Mutating a minibinder against a FIMAH domain-containing protein

The target is a FIMAH domain-containing protein from Bacillales, possibly a single domain of it.

Target sequence: MTDLKTLVDDYAERGEIANDRAVHSLQVHLTAVERFEGQALADKVVKHMTSFIQLLDYQKEQGFMSEQAHAALKGEAEALMGQW

Starting binder sequence: NNKLKEKKKEEKDKKILIQQIENMLEDFKDESDDEEVAKIVKKIEKIIEKAKSLEKLLFFKHLIQKFYEIFLKDPHVDIKELLKELLKEIEKHQ

Predicted complex (target, then binder):
Amino acid sequence: MTDLKTLVDDYAERGEIANDRAVHSLQVHLTAVERFEGQALADKVVKHMTSFIQLLDYQKEQGFMSEQAHAALKGEAEALMGQW
Amino acid sequence: NNKLKEKKKEEKDKKILIQQIENMLEDFKDESDDEEVAKIVKKIEKIIEKAKSLEKLLFFKHLIQKFYEIFLKDPHVDIKELLKELLKEIEKHQ
């Protein structure tokens, strides 16, 4: 999980995610995933990874997120979710 | 057609926000066996269902997210008292 959180911050520093509120909402979802990974609660991990992906799509549609950031973050999220 | 496309996008956006709110509220409810916690969650859900505008749903989503972050980061939080405070704030902006 730490790698995906870092990737979000990296794209934010590059200016590829438009604002702090958008970045913060993504990080809250990943913090939820991290907590439930620690509890081995697969259903909650998948739930919050799915909602994270929905949020990525939303932020791209709103113009808050570059296509490059969206593709990279979504790919990593899907790969992680597939392990569960 | 442009108005229809905008209306469909607005309804899609509302569904996304409602789903994110419900995911957080479900975690609050699942954290406690206390029936009072379940009642508070239900009251919040009813208020969210009555919210008609995207702007109000965004406001409620961010407010709930603030309290949810406290829950995620503090293993000793009193979930009932946290939710009482959240409900009070939600009702203020109803």

All structures and binding outcomes described here are computed predictions, and none has been measured.

1. The first round combines N23Y and D27R in helix 1 of the binder. N23 rests against target K47 and makes a backbone hydrogen bond with it. D27 forms salt bridges with target K44 and K47, hydrogen-bonds to H48 and touches F36. The pair is predicted to be severely damaging, and the starting design remains the baseline. The variant cannot be placed reliably on the target. Putting a positive arginine beside the target's lysines is a likely cause, although the bulky tyrosine may contribute.

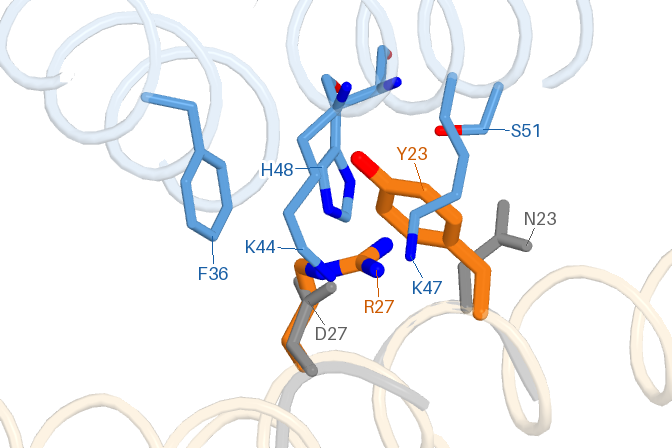
D27R and N23Y, overlaid on the earlier pose near target F36, K44, K47, H48 and S51, with old side chains gray, new ones orange and target residues blue. The close-ups each come from a single predicted structure, whose polar contacts are dashed; the discussion ignores those that don't recur across predictions.

2. E69F and F71M alter helix 3. Binder E69 hydrogen-bonds to target H24 and lies against H24 and V28, while binder F71 leans on target R35 and makes a backbone hydrogen bond with it. The prediction is highly damaging, so the baseline stays. Neither new residue keeps a steady contact. Binder I16 also leaves target Y58, and binder Y68 loses its hydrogen bond to target H48. Such scattered losses suggest that the binder shifts, but either mutation could be responsible.

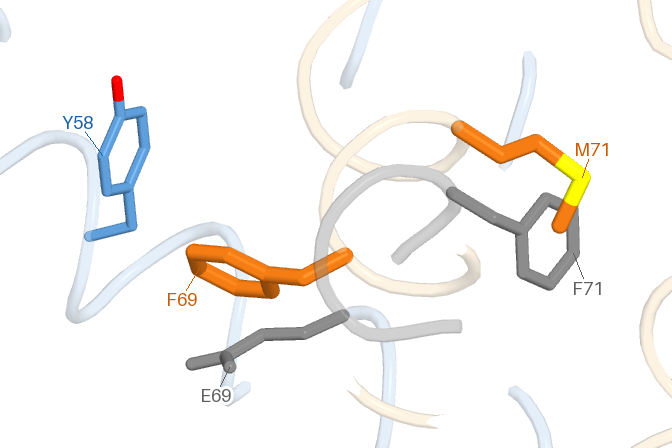
E69F and F71M, with the old binder overlaid on the new pose and target Y58 drawn.

3. E26F and D27L replace two acidic binder residues with hydrophobic ones. E26 pairs with target K47, and D27 engages target F36, K44, K47 and H48. This combination is predicted to be very damaging and is dropped. No dependable binding arrangement emerges. Neither phenylalanine nor leucine can form a salt bridge, so the target's lysines probably lose partners they need. D27 has now been changed in two damaging variants, though never alone.

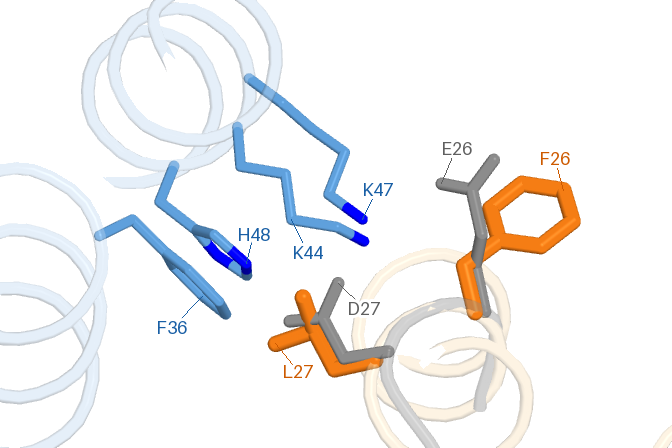
D27L and E26F, overlaid on the earlier pose near target F36, K44, K47 and H48.

4. L72Y changes a helix 3 leucine that sits against target T31 and A32. On its own, this mutation is predicted to be severely damaging, and the baseline is unchanged. The model finds no trustworthy placement for the variant. A plausible reading is that the small target side chains let the helix approach closely, leaving room for leucine but too little for a long, rigid ring with a polar tip.

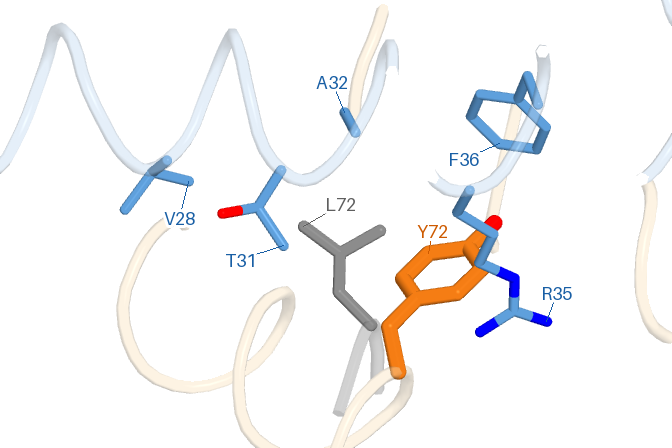
L72Y, overlaid on the earlier pose near target V28, T31, A32, R35 and F36.

5. L17F changes a helix 1 leucine that has no steady contact with the target. The mutation is predicted to be advantageous, and the variant becomes the baseline. F17 lies against target Y58, which binder I16 no longer touches, and binder L72 gains contact with target R35. The phenyl ring probably reaches a surface that leucine cannot, burying nonpolar area against the tyrosine.

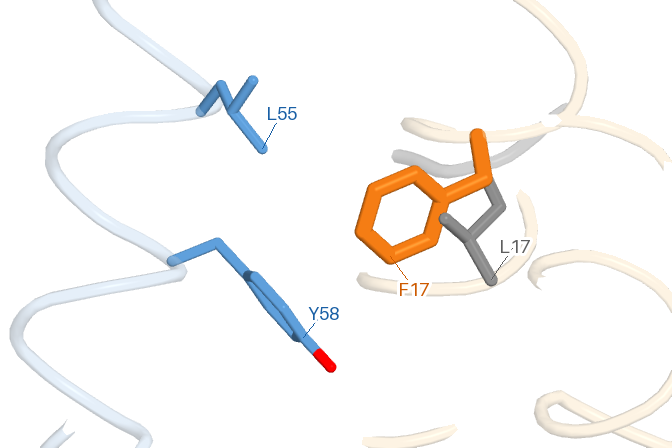
L17F beside target L55 and Y58.

6. Q20F replaces a binder glutamine that touches target H29 and S51 and hydrogen-bonds to the S51 backbone. It is predicted to be tolerated, with no real gain, and is not kept. F20 settles against target S51, Q54 and L55. Binder N23 gains a hydrogen bond to target S51, and binder Q65 switches its hydrogen bond from target S25 to H24. The added nonpolar contact may roughly repay the polar contact given up.

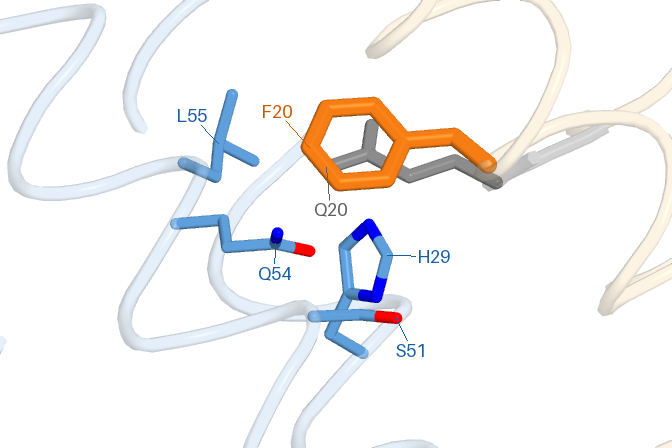
Q20F among target H29, S51, Q54 and L55.

7. D13E and E26N are made together. Binder D13 touches target Y58 and sits near the like charge of target E61, while binder E26 forms a salt bridge with target K47. The predicted effect is neutral, and the baseline stands. E13 keeps the contact with Y58 and hydrogen-bonds to target Y58 and Q62, whereas N26 only grazes target K44 and K47. Binder Q20 loses its bond to the target S51 backbone. The salt bridge at position 26 appears dispensable, unless gains at position 13 mask its loss.

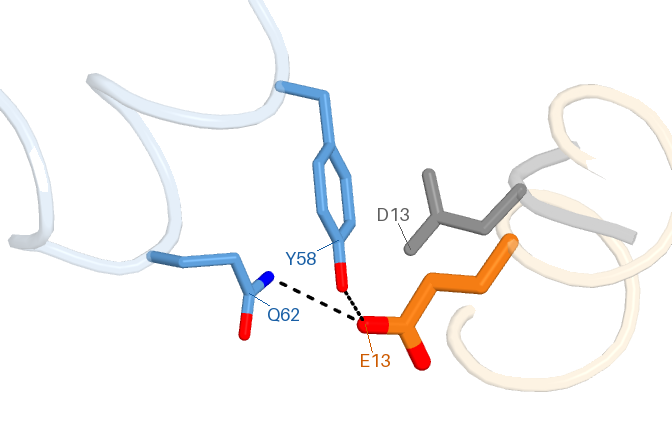
D13E beside target Y58 and Q62.

8. F71Y adds a hydroxyl to the binder ring that leans on target R35. The change is predicted to be tolerated, and the baseline keeps F71. Y71 preserves both the contact and the backbone hydrogen bond with R35, although binder Q20 and K61 lose hydrogen bonds to target S51 and S25, respectively. Either aromatic ring can plausibly lie along the arginine, and the hydroxyl finds no evident partner.

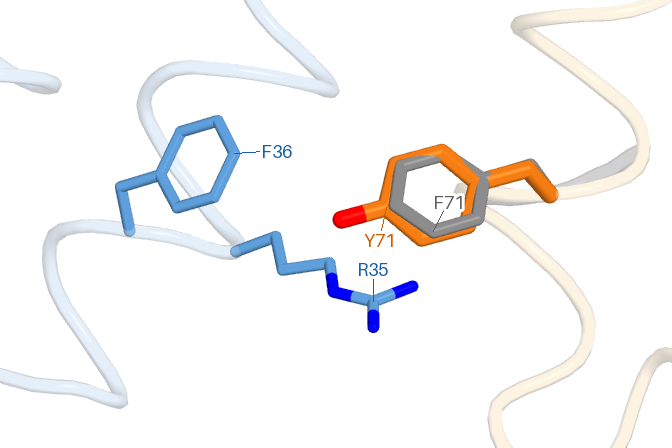
F71Y beside target R35 and F36.

9. N23V puts a small, branched side chain where binder N23 touches target K47 and makes a backbone hydrogen bond with it. Predicted binding is essentially unchanged, so the mutation is tolerated but not adopted. V23 rests against target K47 and H48 without that bond. Elsewhere, binder I16 and Q19 reach target Q54, and binder Q20 hydrogen-bonds to target H29. Position 23 seems not to require a polar side chain, though this leaves open whether tyrosine fits in round 1.

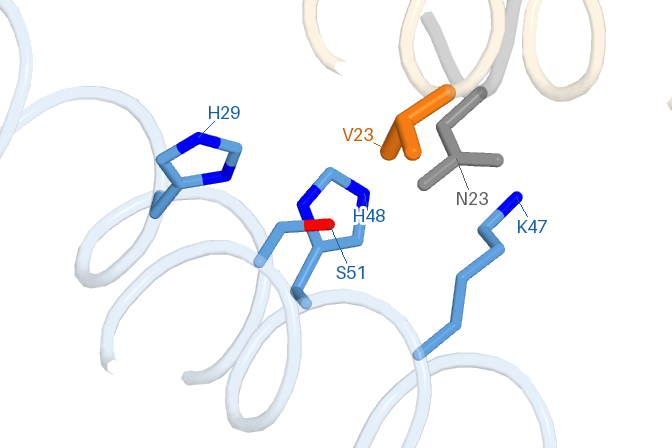
N23V among target H29, K47, H48 and S51.

10. Q65N and Y68A shorten two side chains in helix 3. Binder Q65 hydrogen-bonds to target S25 and touches S25 and V28, while binder Y68 covers target V28 and A32 and hydrogen-bonds to H48. Together they are predicted to be advantageous, and both join L17F in the baseline. N65 retains the S25 bond and the V28 contact, but A68 merely brushes V28. In helix 1, binder K9 meets target E61, and binder I16 and Q20 engage target Q54. Binder K12 loses its salt bridge to target E61, and binder K61 its bond to target S25. Removing bulk may let the helices seat more comfortably, but neither mutation can be credited alone.

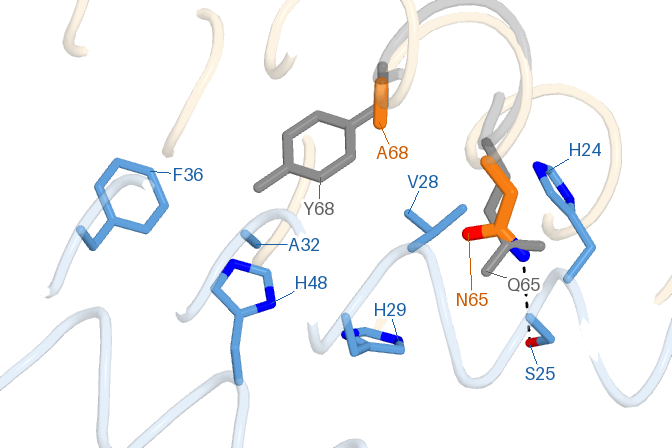
Q65N and Y68A among target H24, S25, V28, H29, A32, F36 and H48.

11. K7R is paired with Q20F. Binder K7 has no lasting target contact, and binder Q20 now touches target S51 and hydrogen-bonds to its backbone and to Q54. The pair is predicted to be tolerated, without displacing the baseline. R7 also makes no steady contact, and F20 again lies against target S51, Q54 and L55. Binder N23, K61 and H62 gain hydrogen bonds to target S51, S25 and R21, respectively, while binder I16 leaves target Q54. These rearrangements appear to balance out.

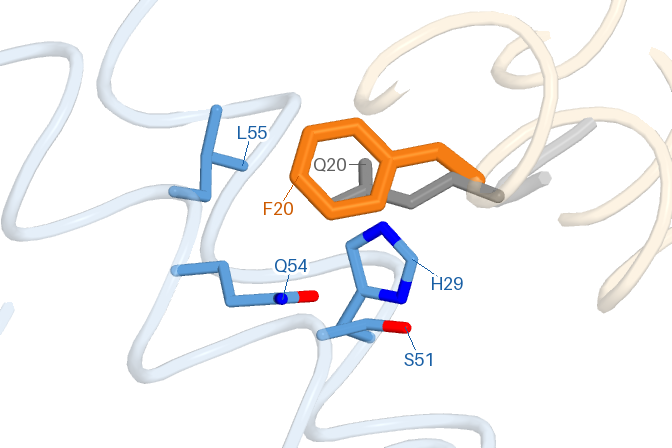
Q20F near target H29, S51, Q54 and L55.

12. K61Y and H93N come next. Binder K61 hydrogen-bonds to target H29, while binder H93, in helix 4, has no steady target contact. The prediction is neutral, and neither mutation is carried forward. Y61 keeps the H29 bond and adds contact with target L55, and N93 stays out of the interface. Binder K12 and Q20 gain polar contacts with target E61 and H29, but binder I16 leaves target Q54 and binder N65 loses its bond to target S25. Hydrogen bonding may matter more than charge at position 61.

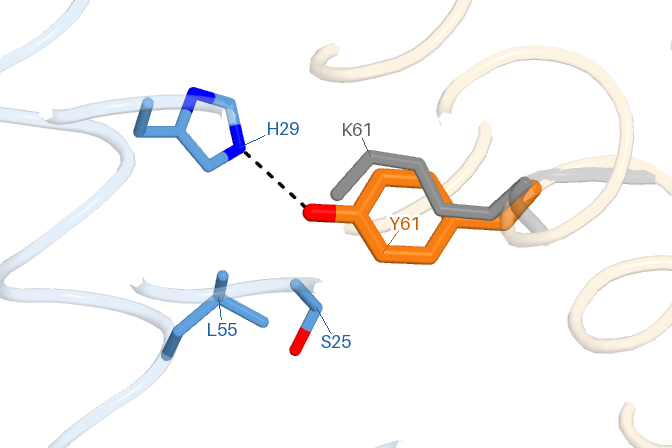
K61Y near target S25, H29 and L55.

13. I18V removes one methylene group from a helix 1 residue with no steady target contact. The mutation is predicted to be severely damaging, and the baseline keeps I18. No reliable complex is obtained, and the interface contacts do not explain why. Isoleucine may support the binder's own core and hold helix 1 in place, but that is conjecture.

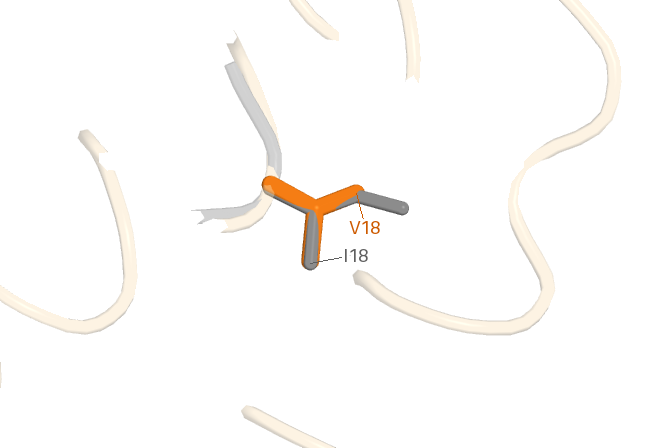
I18V, overlaid on the earlier pose, with no target residue close enough to be drawn.

14. Q20F is combined with K46R in helix 2. Binder Q20 hydrogen-bonds to target Q54 and the S51 backbone, whereas binder K46 makes no steady target contact. Together the mutations are predicted to be tolerated, and the baseline is retained. F20 rests on target S51, Q54 and L55, and R46 remains uninvolved. Binder K12 takes over from K9 at target E61, binder N23 and K61 gain hydrogen bonds, and binder I16 leaves target Q54. This again looks like an even exchange.

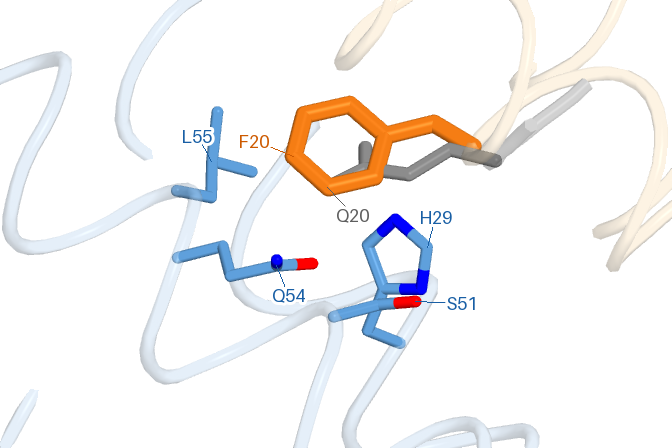
Q20F shown with target H29, S51, Q54 and L55.

15. H62F changes the helix 3 histidine that lies against target R21. The predicted effect is highly damaging, and the mutation is discarded. The variant has no well-defined position on the target. Phenylalanine is aromatic too, but it is larger and cannot hydrogen-bond through its ring. Histidine's size or polarity may therefore matter beside the arginine, although the original contact alone does not account for so large an effect.

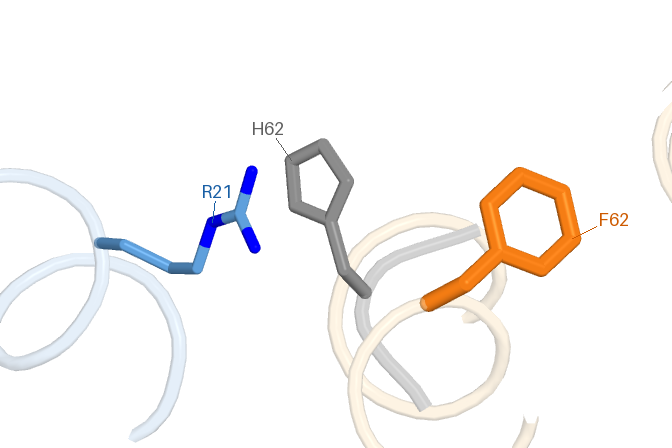
H62F, overlaid on the earlier pose beside target R21.

16. K12R accompanies Q20F. In the baseline, binder K12 has no steady target partner, and binder Q20 bonds to target S51 and Q54. The combination is predicted to be tolerated, with no advantage, and is set aside. R12 forms a salt bridge with target E61, and F20 makes its familiar contacts with target S51, Q54 and L55. The surrounding gains and losses match those of round 11. The new salt bridge may add little because water competes for exposed charges.

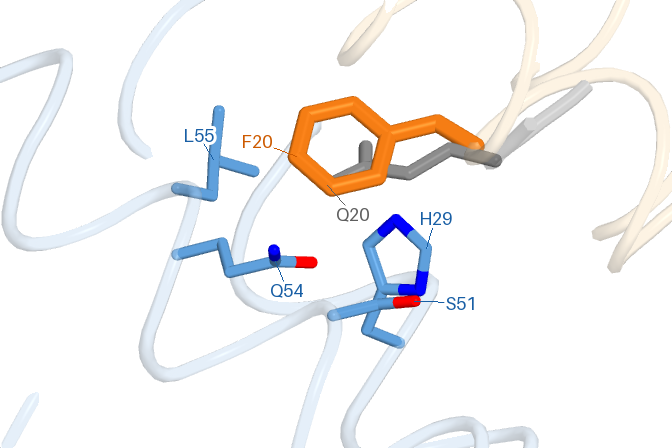
Q20F with target H29, S51, Q54 and L55 around it.

17. F17I replaces the binder ring that now lies against target L55 and Y58. This is predicted to be damaging, so F17 stays in the baseline. I17 makes no steady target contact, like the original leucine. Comparing all three side chains suggests that hydrophobicity alone is insufficient here, and that the reach and flat face of the ring matter.

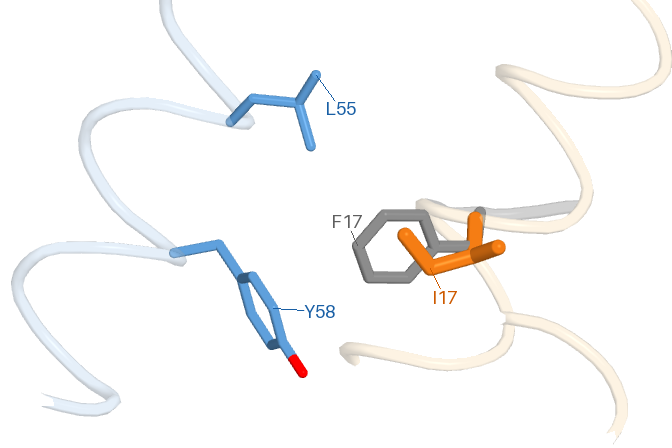
F17I beside target L55 and Y58.

18. K12R and K66R exchange two binder lysines for arginines. K12 lacks a steady target contact, and K66 only skims target H24. Both together are predicted to be tolerated, leaving the baseline as it is. R12 again pairs with target E61, while R66 remains at the fringe of H24. As in round 16, the added salt bridge brings no evident benefit.

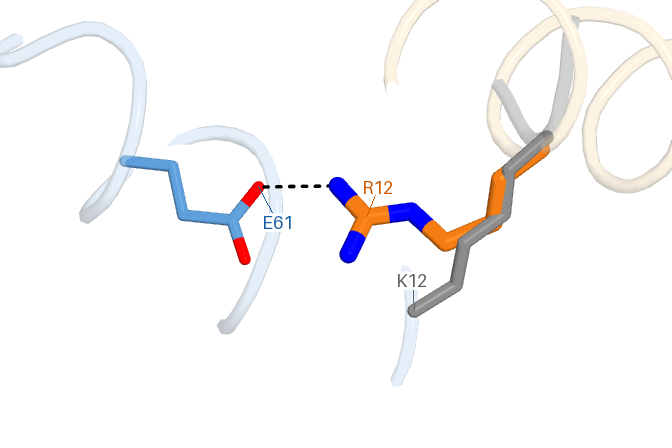
K12R beside target E61.

The best design is the baseline from round 10, carrying L17F, Q65N and Y68A. It is predicted to be far better than the starting binder, and its interface is modelled with confidence.

Final binder sequence: NNKLKEKKKEEKDKKIFIQQIENMLEDFKDESDDEEVAKIVKKIEKIIEKAKSLEKLLFFKHLINKFAEIFLKDPHVDIKELLKELLKEIEKHQ

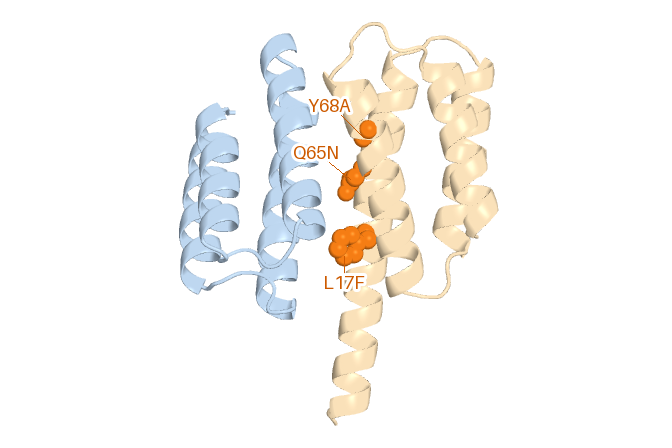
The whole final complex, with the target pale blue, the binder pale orange and the side chains that differ from the start as orange spheres.

The predictions favor a binder that meets this target with helices 1 and 3. On helix 1, they favor phenylalanine at position 17 against target L55 and Y58, over leucine or isoleucine. They also favor keeping the acidic stretch, with binder D27 facing target K44 and K47, although D27 is never tested alone. Binder D30 and E31 pair with target K44 and R35 and are untested. Position 20 accepts glutamine or phenylalanine, position 23 accepts asparagine or valine, and position 26 can lose its charge, at least alongside D13E.

On helix 3, the predictions favor histidine at position 62 beside target R21, the smaller N65 and A68 together over target S25 and V28, and leucine at position 72 against target T31 and A32. Phenylalanine or tyrosine serves at position 71 along target R35, and binder E69 is best left to bond with target H24. The changes to avoid are H62F, L72Y, the E69F and F71M pair, and combinations that put positive or hydrophobic residues in place of D27. Binder I18 should also be preserved, even though it makes no steady contact with the target.